# Nanobody design against a Bacillales carrier domain-containing protein

Target, a carrier domain-containing protein from Bacillales: MTFKDFTKVMFDLLDLEEVEITETSSLRDDLNIDSLQMVNLTTSLAEHYKIPFRVFIENGNKIDIVGELYTIVTEESL

Starting nanobody, the first baseline, with residues numbered sequentially along each chain: QVQLQESGGGLVQAGGSLRLSCAASGNPDDLLILGWYRQAPGKEREFVAAISSSLTPYYADSVKGRFTISRDNAKNTVYLQMNSLKPEDTAVYYCASFLGRYWGQGTQVTVSS

Folding the sequences together gives this model.
């Protein structure tokens, strides 16, 4: 799964039109994703990729950066 | 818009106990999941424990059985009861909102041998 494949899923789950982002983009600061949207996104990612939700809690210091979120999802979705 | 204020840190002998508190204020949507991370000198910040507003707790494996997280929703205050403390638990403990989007200033916990 490429970064672009992941971000397409991410924007679909957020119900947002795709915008240009990079691996260093911040969900909060660059995409204006609020805390409720983050809970909904992480819940939806957990269901979509069949990842235990606790993974997002345990990595909560990293998941605001899109590249870090992508890495977590690709490593845990085995 | 979120404020997180830690308290209860200090110096304790190995085998001892401490109780940390985190008073949280702000938009309720930012307070859905609150928890603790810690950072020892020269190490990355690591997850310790978290608790949801529905009171579901989460623990790192390294603290299971020794630490208990609890939450008073009426006060928006989260507690970390730390028992059987080890020198390896020495760190700055940070209260955080879900996803680490908001952080407190940290409280030092030092466990002497």
């Amino acid at each position: 799964m490429t970064f672009k494949d992941f971000t397409k899923v991410m924007f679909d789950l957020l119900d947002l039109e795709e915008v240009e982002i990079t691996e260093t983009s911040s969900l909060r600061d660059d995409l204006n994703i609020d805390s409720l949207q983050m809970v909904n996104l992480t819940t939806s990612l957990a269901e979509h990729y069949k990842i235990p939700f606790r993974v997002f809690i345990e990595n909560g210091n990293k998941i605001d950066i899109v590249g870090e979120l992508y890495t977590i999802v690709t490593e845990e979705s085995l | 818009q979120v404020q997180l204020q830690e308290s209860g840190g200090g110096l304790v002998q190995a085998g001892g106990s401490l109780r940390l508190s985190c008073a949280a204020s702000g938009n309720p949507d930012d307070l859905l999941i609150l928890g603790w991370y810690r950072q020892a000198p020269g190490k990355e910040r690591e997850f310790v424990a978290a608790i949801s507003s529905s009171l579901t707790p989460y623990y790192a494996d390294s603290v299971k059985g020794r630490f208990t997280i609890s939450r008073d929703n009426a006060k928006n205050t989260v507690y970390l009861q730390m028992n059987s403390l080890k020198p390896e638990d020495t760190a700055v403990y940070y209260c955080a909102s879900f996803l680490g989007r908001y952080w407190g200033q940290g409280t030092q916990v030092t466990v002497s041998s």

Nothing here was measured in the laboratory: the structures and the binding effects alike are computational predictions.

## CDR1 and CDR2: Leu32 and its neighbours

What was predicted to happen to binding with I33V + Y58K was that it went down, by a wide margin. In the baseline, the binder's Ile33 (CDR1) packed against target Phe53 and Ile57, while its Tyr58 (CDR2) lay against target Arg54 and Ile57. The double mutant had no reliably predicted placement on the target, so no replacement contacts could be read. Lysine probably suited the second site poorly, since it put a positive charge near Arg54 in place of an aromatic ring. The two replacements were made together, so the loss cannot be pinned on either. The baseline was kept.

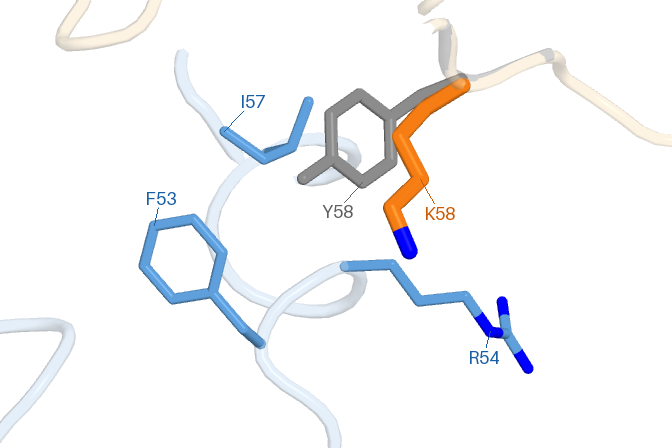
Close-up of Y58K, with the old side chain in gray, the new one in orange and target residues Phe53, Arg54 and Ile57 in blue; the variant is laid onto the earlier design's pose. Dashes in these pictures mark polar contacts in a single prediction; some don't hold up in repeat predictions, and the text doesn't count them.

The complex between the target and the L32V + A50W mutant was predicted to bind far less tightly than the baseline. Leu32 (CDR1) had packed on target Leu36, and Ala50 (CDR2) had only grazed target Ile57. With both replacements in place, the model could not position the binder with any confidence. One likely difficulty is size: tryptophan is far bulkier than alanine and may not have fitted where so small a residue had been. Valine also shortened the side chain facing Leu36, and the pair leaves the two effects unseparated. The baseline stood.

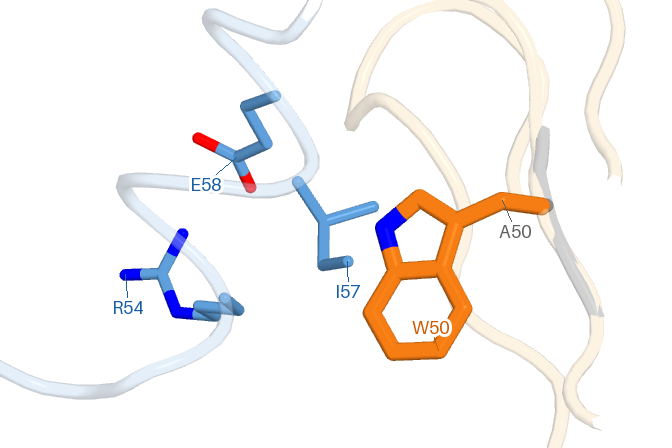
Close-up of A50W, laid onto the earlier design's pose, with target residues Arg54, Ile57 and Glu58.

Affinity of the binder for the target following L32F, with the baseline as reference, was predicted to be maintained. Phe32 made only light contact with target Leu36 and Val39, where Leu32 had packed on Leu36. Other binder residues shifted too. The Tyr37 side chain gained a hydrogen bond to the backbone of target Asn61, and Leu99 gained a backbone hydrogen bond to target Arg28 and packing on Val39. In exchange, the backbone-to-backbone hydrogen bond between binder Gly100 and target Gly60 disappeared, and binder Arg101 no longer sat close to the like-charged Arg28. Phenylalanine kept the position hydrophobic, which may be why the change was tolerated. With no gain, it was not carried forward.

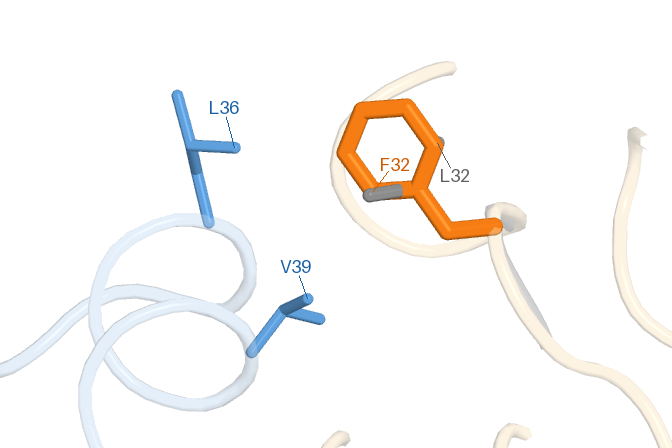
Close-up of L32F, with target residues Leu36 and Val39.

Here is the call for D30G + L32N: predicted binding was sharply down. Asp30 (CDR1) had been hydrogen-bonded to target Ser35, and Leu32 had packed on Leu36. No trustworthy placement emerged for the double mutant. Glycine has no side chain with which to keep the Ser35 bond, and asparagine put a polar group where a hydrophobic one had faced leucine; either could have contributed, and this mutant does not say which. The baseline was unchanged.

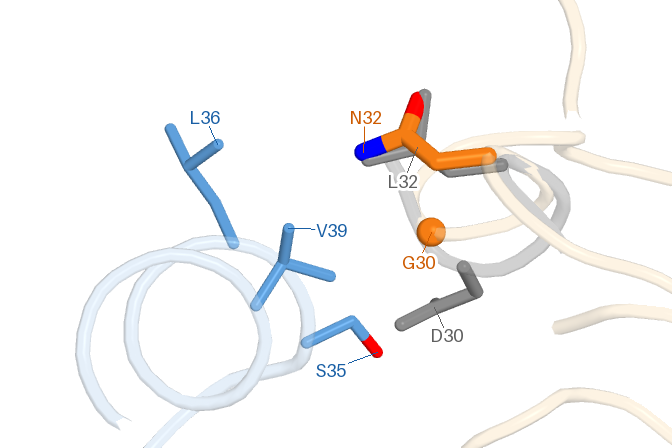
Close-up of L32N and D30G, with target residues Ser35, Leu36 and Val39.

## CDR3: Phe98 and Leu99

After L32V + L99R, the binder was predicted to show a large loss in affinity relative to the baseline. Leu99 (CDR3) had packed on target Met38 and Ile63, and Leu32 on target Leu36. Once again the binder could not be placed dependably. Arginine's charge was probably a poor match for the hydrophobic side chains of Met38 and Ile63. Because L32V came along with it, the blame stays shared. The design was set aside.

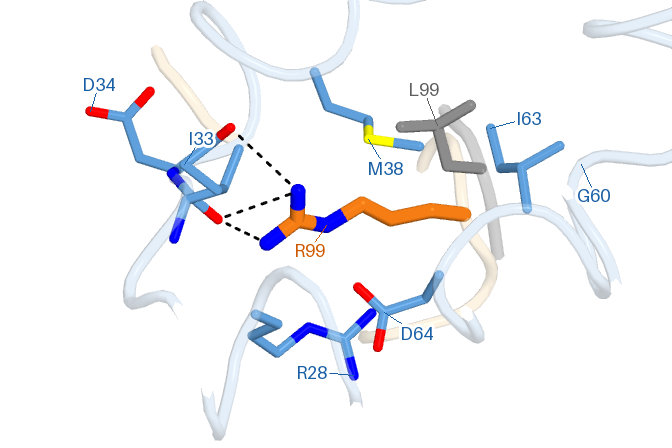
Close-up of L99R, with target residues Arg28, Ile33, Asp34, Met38, Gly60, Ile63 and Asp64.

With L99K applied to the binder, binding was predicted to go down, again by a large margin. This was a single replacement, so the loss belongs to it alone. The leucine packing on target Met38 and Ile63 was the contact at stake, and the mutant had no confidently modelled position in which to recover it. Lysine, like arginine, carries a positive charge that would be costly to bury against such hydrophobic neighbours. The baseline remained in place.

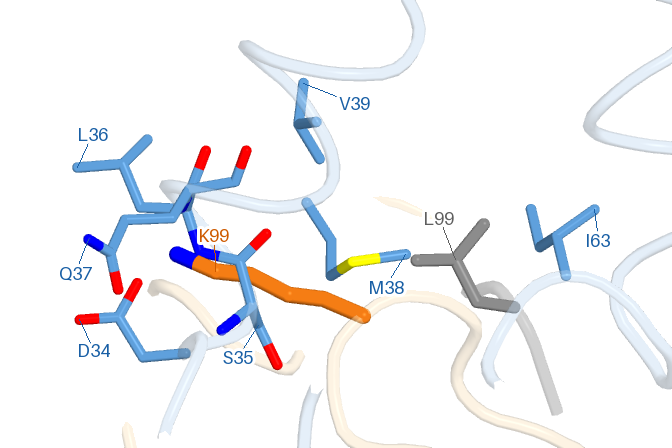
Close-up of L99K, laid onto the earlier design's pose, with target residues Asp34, Ser35, Leu36, Gln37, Met38, Val39 and Ile63.

What was predicted to happen to binding with D30G + F98T was that it stayed put. Gly30 kept only a faint touch on target Ser35 in place of the aspartate's hydrogen bond. Thr98 packed on Ser35, whereas Phe98 (CDR3) had covered target Val39, Thr42 and Ile57. Binder Leu99 picked up packing on Thr42 and Ile57, and the backbone of binder Arg45 gained a hydrogen bond to target Asn61. Ile33 lost its packing on Ile57, and Gly100 lost its backbone bond to Gly60. The extra cover from Leu99 may have made up for the missing phenylalanine ring. The result also shows that D30G could be tolerated in at least one setting. Parity was not enough to replace the baseline.

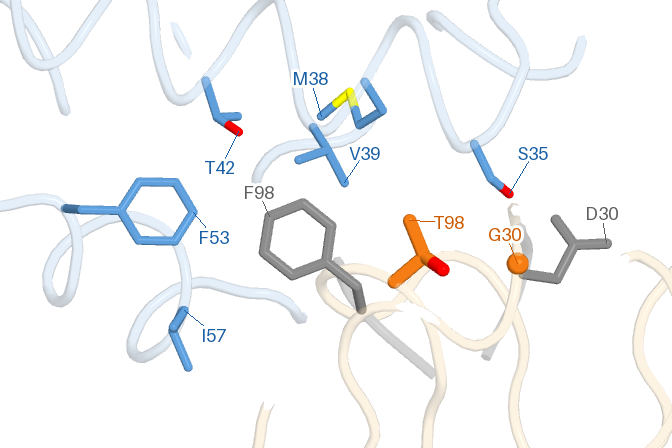
Close-up of F98T and D30G, with target residues Ser35, Met38, Val39, Thr42, Phe53 and Ile57.

The complex between the target and the L99Y mutant was predicted to bind about as tightly as the baseline. Tyr99 kept the leucine's packing on target Met38 and Ile63, spread onto Val39 and Thr42, and formed a hydrogen bond to Thr42. The Tyr37 side chain also gained a hydrogen bond to the backbone of Asn61, while the Gly100 to Gly60 backbone bond was lost. An uncharged aromatic ring can still cover a hydrophobic surface, which plausibly explains why tyrosine was accepted. Why the added contacts brought no gain is not clear from the model. The baseline was retained.

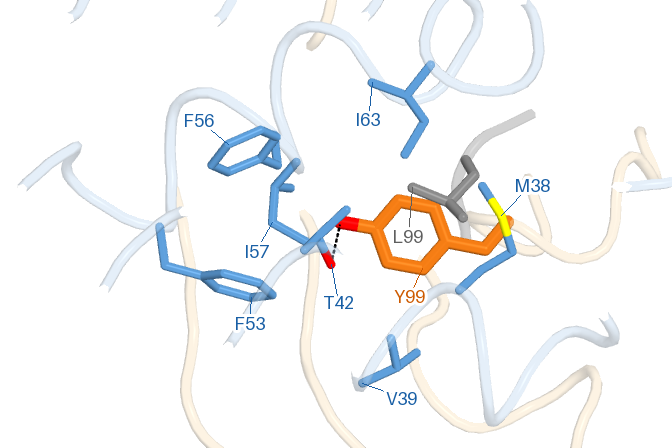
Close-up of L99Y, with target residues Met38, Val39, Thr42, Phe53, Phe56, Ile57 and Ile63.

## The tip of CDR1 and the end of CDR3

Affinity of the binder for the target following D30Y + R101N, with the baseline as reference, was predicted to decrease greatly. Asp30 had held its hydrogen bond to target Ser35. Arg101 (CDR3) had formed a salt bridge with target Asp64 while also packing on target Arg28, a residue of the same charge. The double mutant could not be placed with confidence. Asparagine is uncharged and could not have preserved the salt bridge, but the tyrosine was just as much a suspect here. Neither replacement was kept.

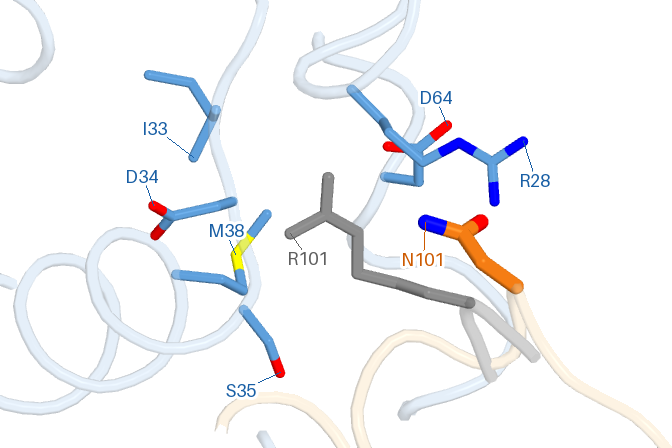
Close-up of R101N, with target residues Arg28, Ile33, Asp34, Ser35, Met38 and Asp64.

Here is the call for D30Y alone: predicted binding was far down. The one contact directly affected was the hydrogen bond from Asp30 to target Ser35, and the model found no dependable arrangement with tyrosine there. A likely reason is bulk, as tyrosine is much larger than aspartate. This single replacement was therefore enough to cause a large predicted loss, which leaves the part played by R101N in the preceding mutant unknown. The baseline did not change.

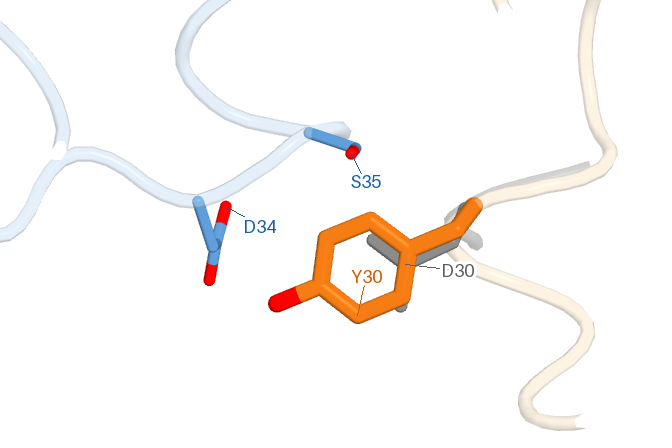
Close-up of D30Y, with target residues Asp34 and Ser35.

After D29R, the binder was predicted to show parity in affinity with the baseline. Asp29 (CDR1) had made only glancing contact with target Ser35 and Leu36. Arg29 formed a salt bridge with target Asp34 and packed on Leu36. Opposite charges account for the new bridge, but the contacts do not explain why it brought no benefit. The replacement was not carried forward.

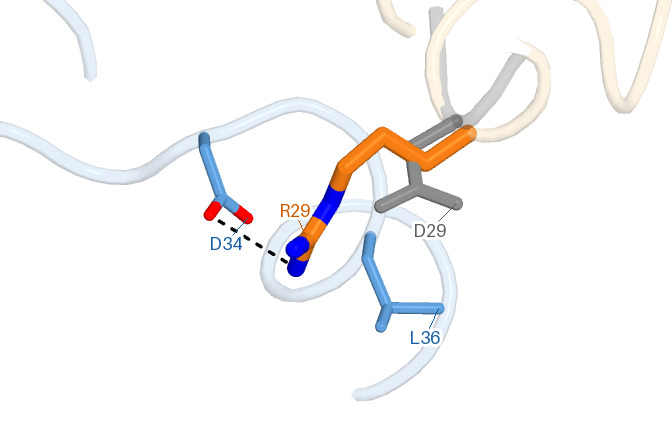
Close-up of D29R, with target residues Asp34 and Leu36.

## The centre of CDR3

With G100M applied to the binder, binding was predicted to go up clearly. Gly100 (CDR3) had contributed a backbone-to-backbone hydrogen bond with target Gly60. Met100 instead packed its side chain on target Asn61. Nearby, the backbone of binder Arg45 gained a hydrogen bond to Asn61, and binder Arg101 gained both a hydrogen bond to target Ser35 and packing on it. Methionine probably helped by supplying contact surface where glycine had no side chain at all. This mutant became the new baseline.

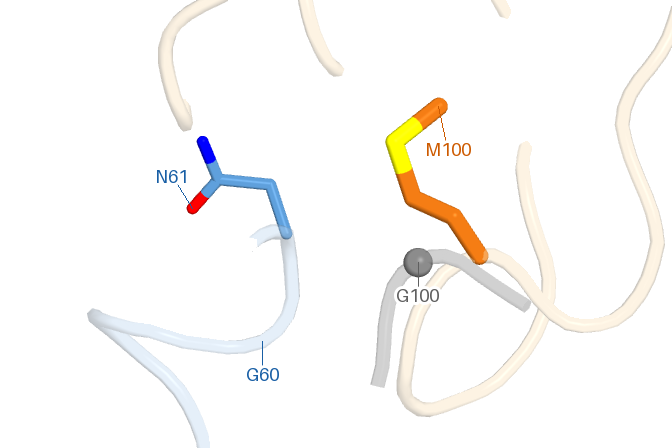
Close-up of G100M, with target residues Gly60 and Asn61.

What was predicted to happen to binding with R101D, now tested on the Met100 design, was that it went up by a large margin. Arg101 had been well connected: it packed on target Arg28, Asp34 and Ser35, its backbone bonded to Arg28, and its side chain hydrogen-bonded to Ser35 and to the backbone of target Ile33. It also sat close to Arg28 with the same charge. Asp101 gave up that whole set for a single salt bridge with Arg28. Elsewhere, Leu32 packed on Leu36 and Val39, and Ile33 reached Val39, while Tyr37 and Arg45 lost contacts with Asn61 and Phe98 lost its packing on Met38. The likeliest reason for the gain is charge: a repulsive pairing with Arg28 became an attractive one. The mutant was adopted as the baseline.

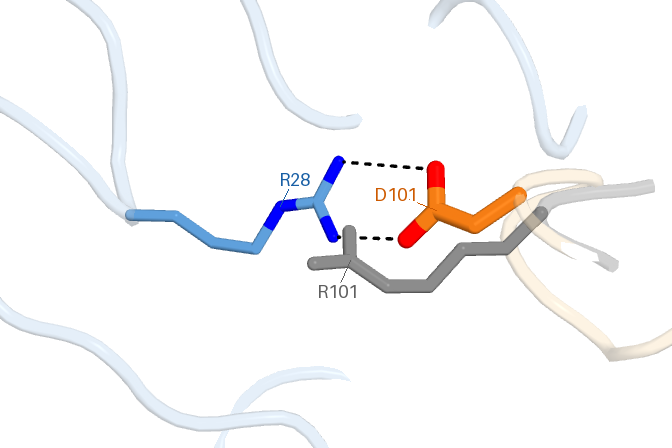
Close-up of R101D, with the old binder laid onto the new pose and target residue Arg28.

The complex between the target and the F98W + L99S mutant was predicted to bind far less tightly than the baseline. Trp98 kept most of the phenylalanine's packing, on target Val39, Thr42, Phe56, Ile57 and Ile63, and added Gly60 but lost Phe53. Ser99 held on to Ile63 and formed a hydrogen bond to Arg28, but no longer packed on Met38 or Arg28. In CDR2 and the adjoining framework, Phe47 lost packing on Arg54, Ala50 lost Ile57, and the backbone of Tyr59 lost its hydrogen bond to Arg54. Serine is small and polar, so it probably could not replace the hydrophobic cover of leucine, though the tryptophan's share remains unresolved. The baseline stayed as it was.

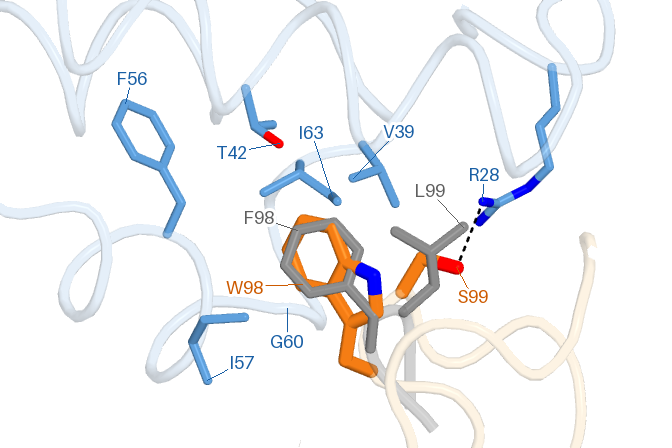
Close-up of F98W and L99S, with target residues Arg28, Val39, Thr42, Phe56, Ile57, Gly60 and Ile63.

## CDR1 again: Ile33 and Asp29

Affinity of the binder for the target following I33L, with the baseline as reference, was predicted to decrease, plainly though not drastically. Leu33 still packed on target Phe53 and Ile57 but no longer on Val39, and the backbone of Tyr59 lost its hydrogen bond to Arg54. Leucine is as hydrophobic as isoleucine but branches at a different point, so side-chain shape may have mattered here. Isoleucine was kept.

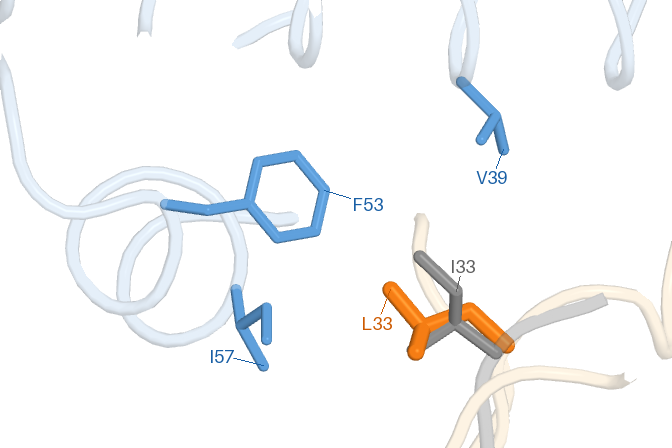
Close-up of I33L, with target residues Val39, Phe53 and Ile57.

Here is the call for D29Y + Y59F: predicted binding was up. Asp29 had only brushed target Ser35 and Leu36, whereas Tyr29 packed properly on Leu36. At position 59 (CDR2), the hydrogen bond to target Arg54 came from the binder's backbone, and it survived the change from tyrosine to phenylalanine. Binder Lys64 also moved close to Arg54, a pairing of like charges that would not be expected to help. The new aromatic cover over Leu36 is a plausible source of the gain, but the two replacements were not tested apart. Both were carried into the new baseline.

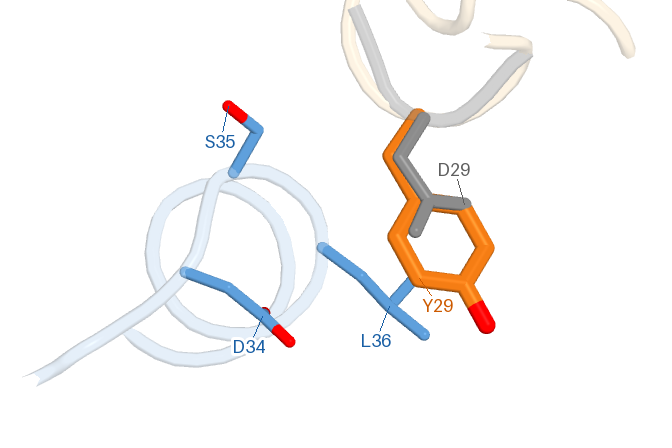
Close-up of D29Y, with target residues Asp34, Ser35 and Leu36.

After I33V, the binder was predicted to show parity in affinity with the baseline. Val33 packed only on target Ile57, having lost the contacts with Val39 and Phe53. That is less contact than leucine had kept at the same position, so counting neighbours does not explain the result. Valine does share isoleucine's branching next to the backbone, which may be why it was tolerated. The baseline kept its isoleucine.

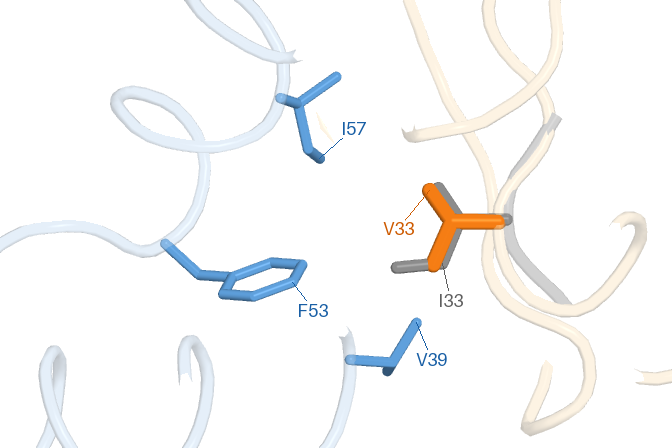
Close-up of I33V, with target residues Val39, Phe53 and Ile57.

## Where CDR2 and CDR3 flank the site

With Y58L + M100W applied to the binder, binding was predicted to go down by a large margin. Leu58 still packed on target Arg54 and Ile57 but lost Phe53. Trp100 left Gly60 and Asn61, where Met100 had packed, and turned up against target Ser35 and Met38, with a hydrogen bond to Ser35. Around Arg54, the backbone bond from Phe59 and the salt bridge from binder Asp61 were both lost, and Lys64 moved away. Tryptophan's bulk may have forced a rearrangement, but the joint change hides how much each replacement cost. The baseline was kept.

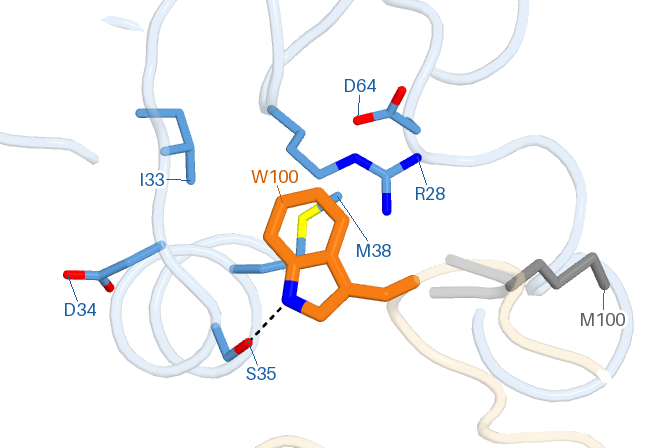
Close-up of M100W, with the old binder laid onto the new pose and target residues Arg28, Ile33, Asp34, Ser35, Met38 and Asp64.

What was predicted to happen to binding with I33K + F59E was that it went down steeply. Ile33 had packed on target Val39, Phe53 and Ile57, and the backbone of Phe59 had been hydrogen-bonded to Arg54. The mutant could not be modelled in a dependable position. Lysine would have brought a charge into a hydrophobic cluster, which probably hurt, but the effect of the glutamate cannot be told apart from it. The baseline was left unchanged.

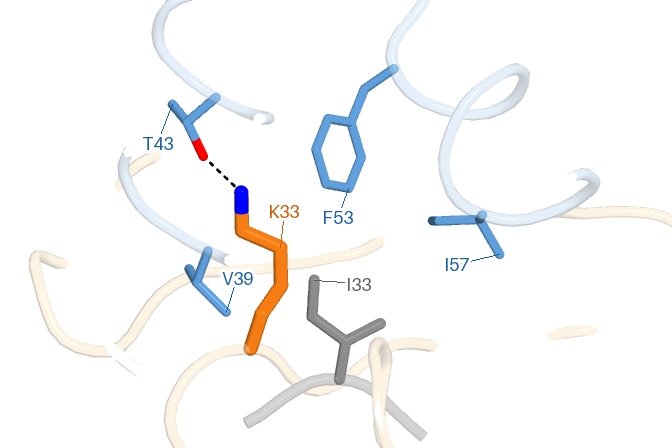
Close-up of I33K, with target residues Val39, Thr43, Phe53 and Ile57.

## The final design

The best design overall was the last baseline, which carried D29Y + Y59F + G100M + R101D. It was predicted to bind far more tightly than the starting nanobody.

Final nanobody: QVQLQESGGGLVQAGGSLRLSCAASGNPYDLLILGWYRQAPGKEREFVAAISSSLTPYFADSVKGRFTISRDNAKNTVYLQMNSLKPEDTAVYYCASFLMDYWGQGTQVTVSS

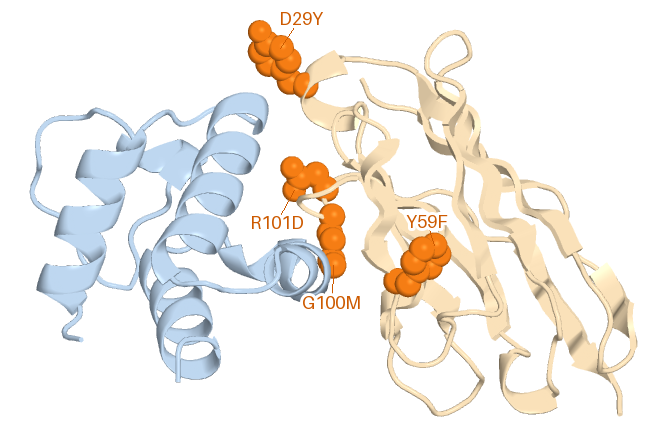
The whole final complex, with the target in pale blue, the binder in pale orange and the side chains that differ from the start shown as orange spheres.

## What this target wants from a binder

The predictions favored a hydrophobic core with well-chosen polar contacts at its edge. On the target, the core was formed by Leu36, Met38, Val39, Phe53, Phe56, Ile57 and Ile63. Binder residues Leu32, Ile33, Phe98 and Leu99 covered it.

Position 99 called for an uncharged side chain with hydrophobic surface. Leucine and tyrosine both served, lysine alone caused a large predicted loss, and arginine and serine failed only in combinations. Position 33 favored isoleucine or valine over leucine; lysine failed there alongside another change. Position 32 accepted leucine or phenylalanine, while valine and asparagine appeared only in losing pairs. Phenylalanine at 98 was a sound choice but not strictly required, since threonine held parity together with D30G.

At the edge, charge and size mattered. Aspartate at 101 faced target Arg28 and was strongly favored over arginine. Methionine at 100 was favored over glycine, while tryptophan there failed together with Y58L. At position 30, aspartate bonded to target Ser35 and tyrosine was clearly unsuitable; glycine gave mixed results in pairs. Tyrosine at 29 looked promising against Leu36, though its gain came jointly with Y59F.

Around target Arg54, the final design used Tyr58, the backbone of Phe59 and a salt bridge from Asp61. Replacing Tyr58 with lysine or leucine coincided with large losses, always beside a second change, so keeping tyrosine is the cautious choice. The same caution applies to the small Ala50, where tryptophan was tried only with L32V.

The main things to avoid, on these predictions, are positive charge against the hydrophobic core or close to Arg28, and a bulky ring at position 30. Contact counts alone were a poor guide: R101D gave up many contacts for one well-matched charge pair and was still predicted to bind far better.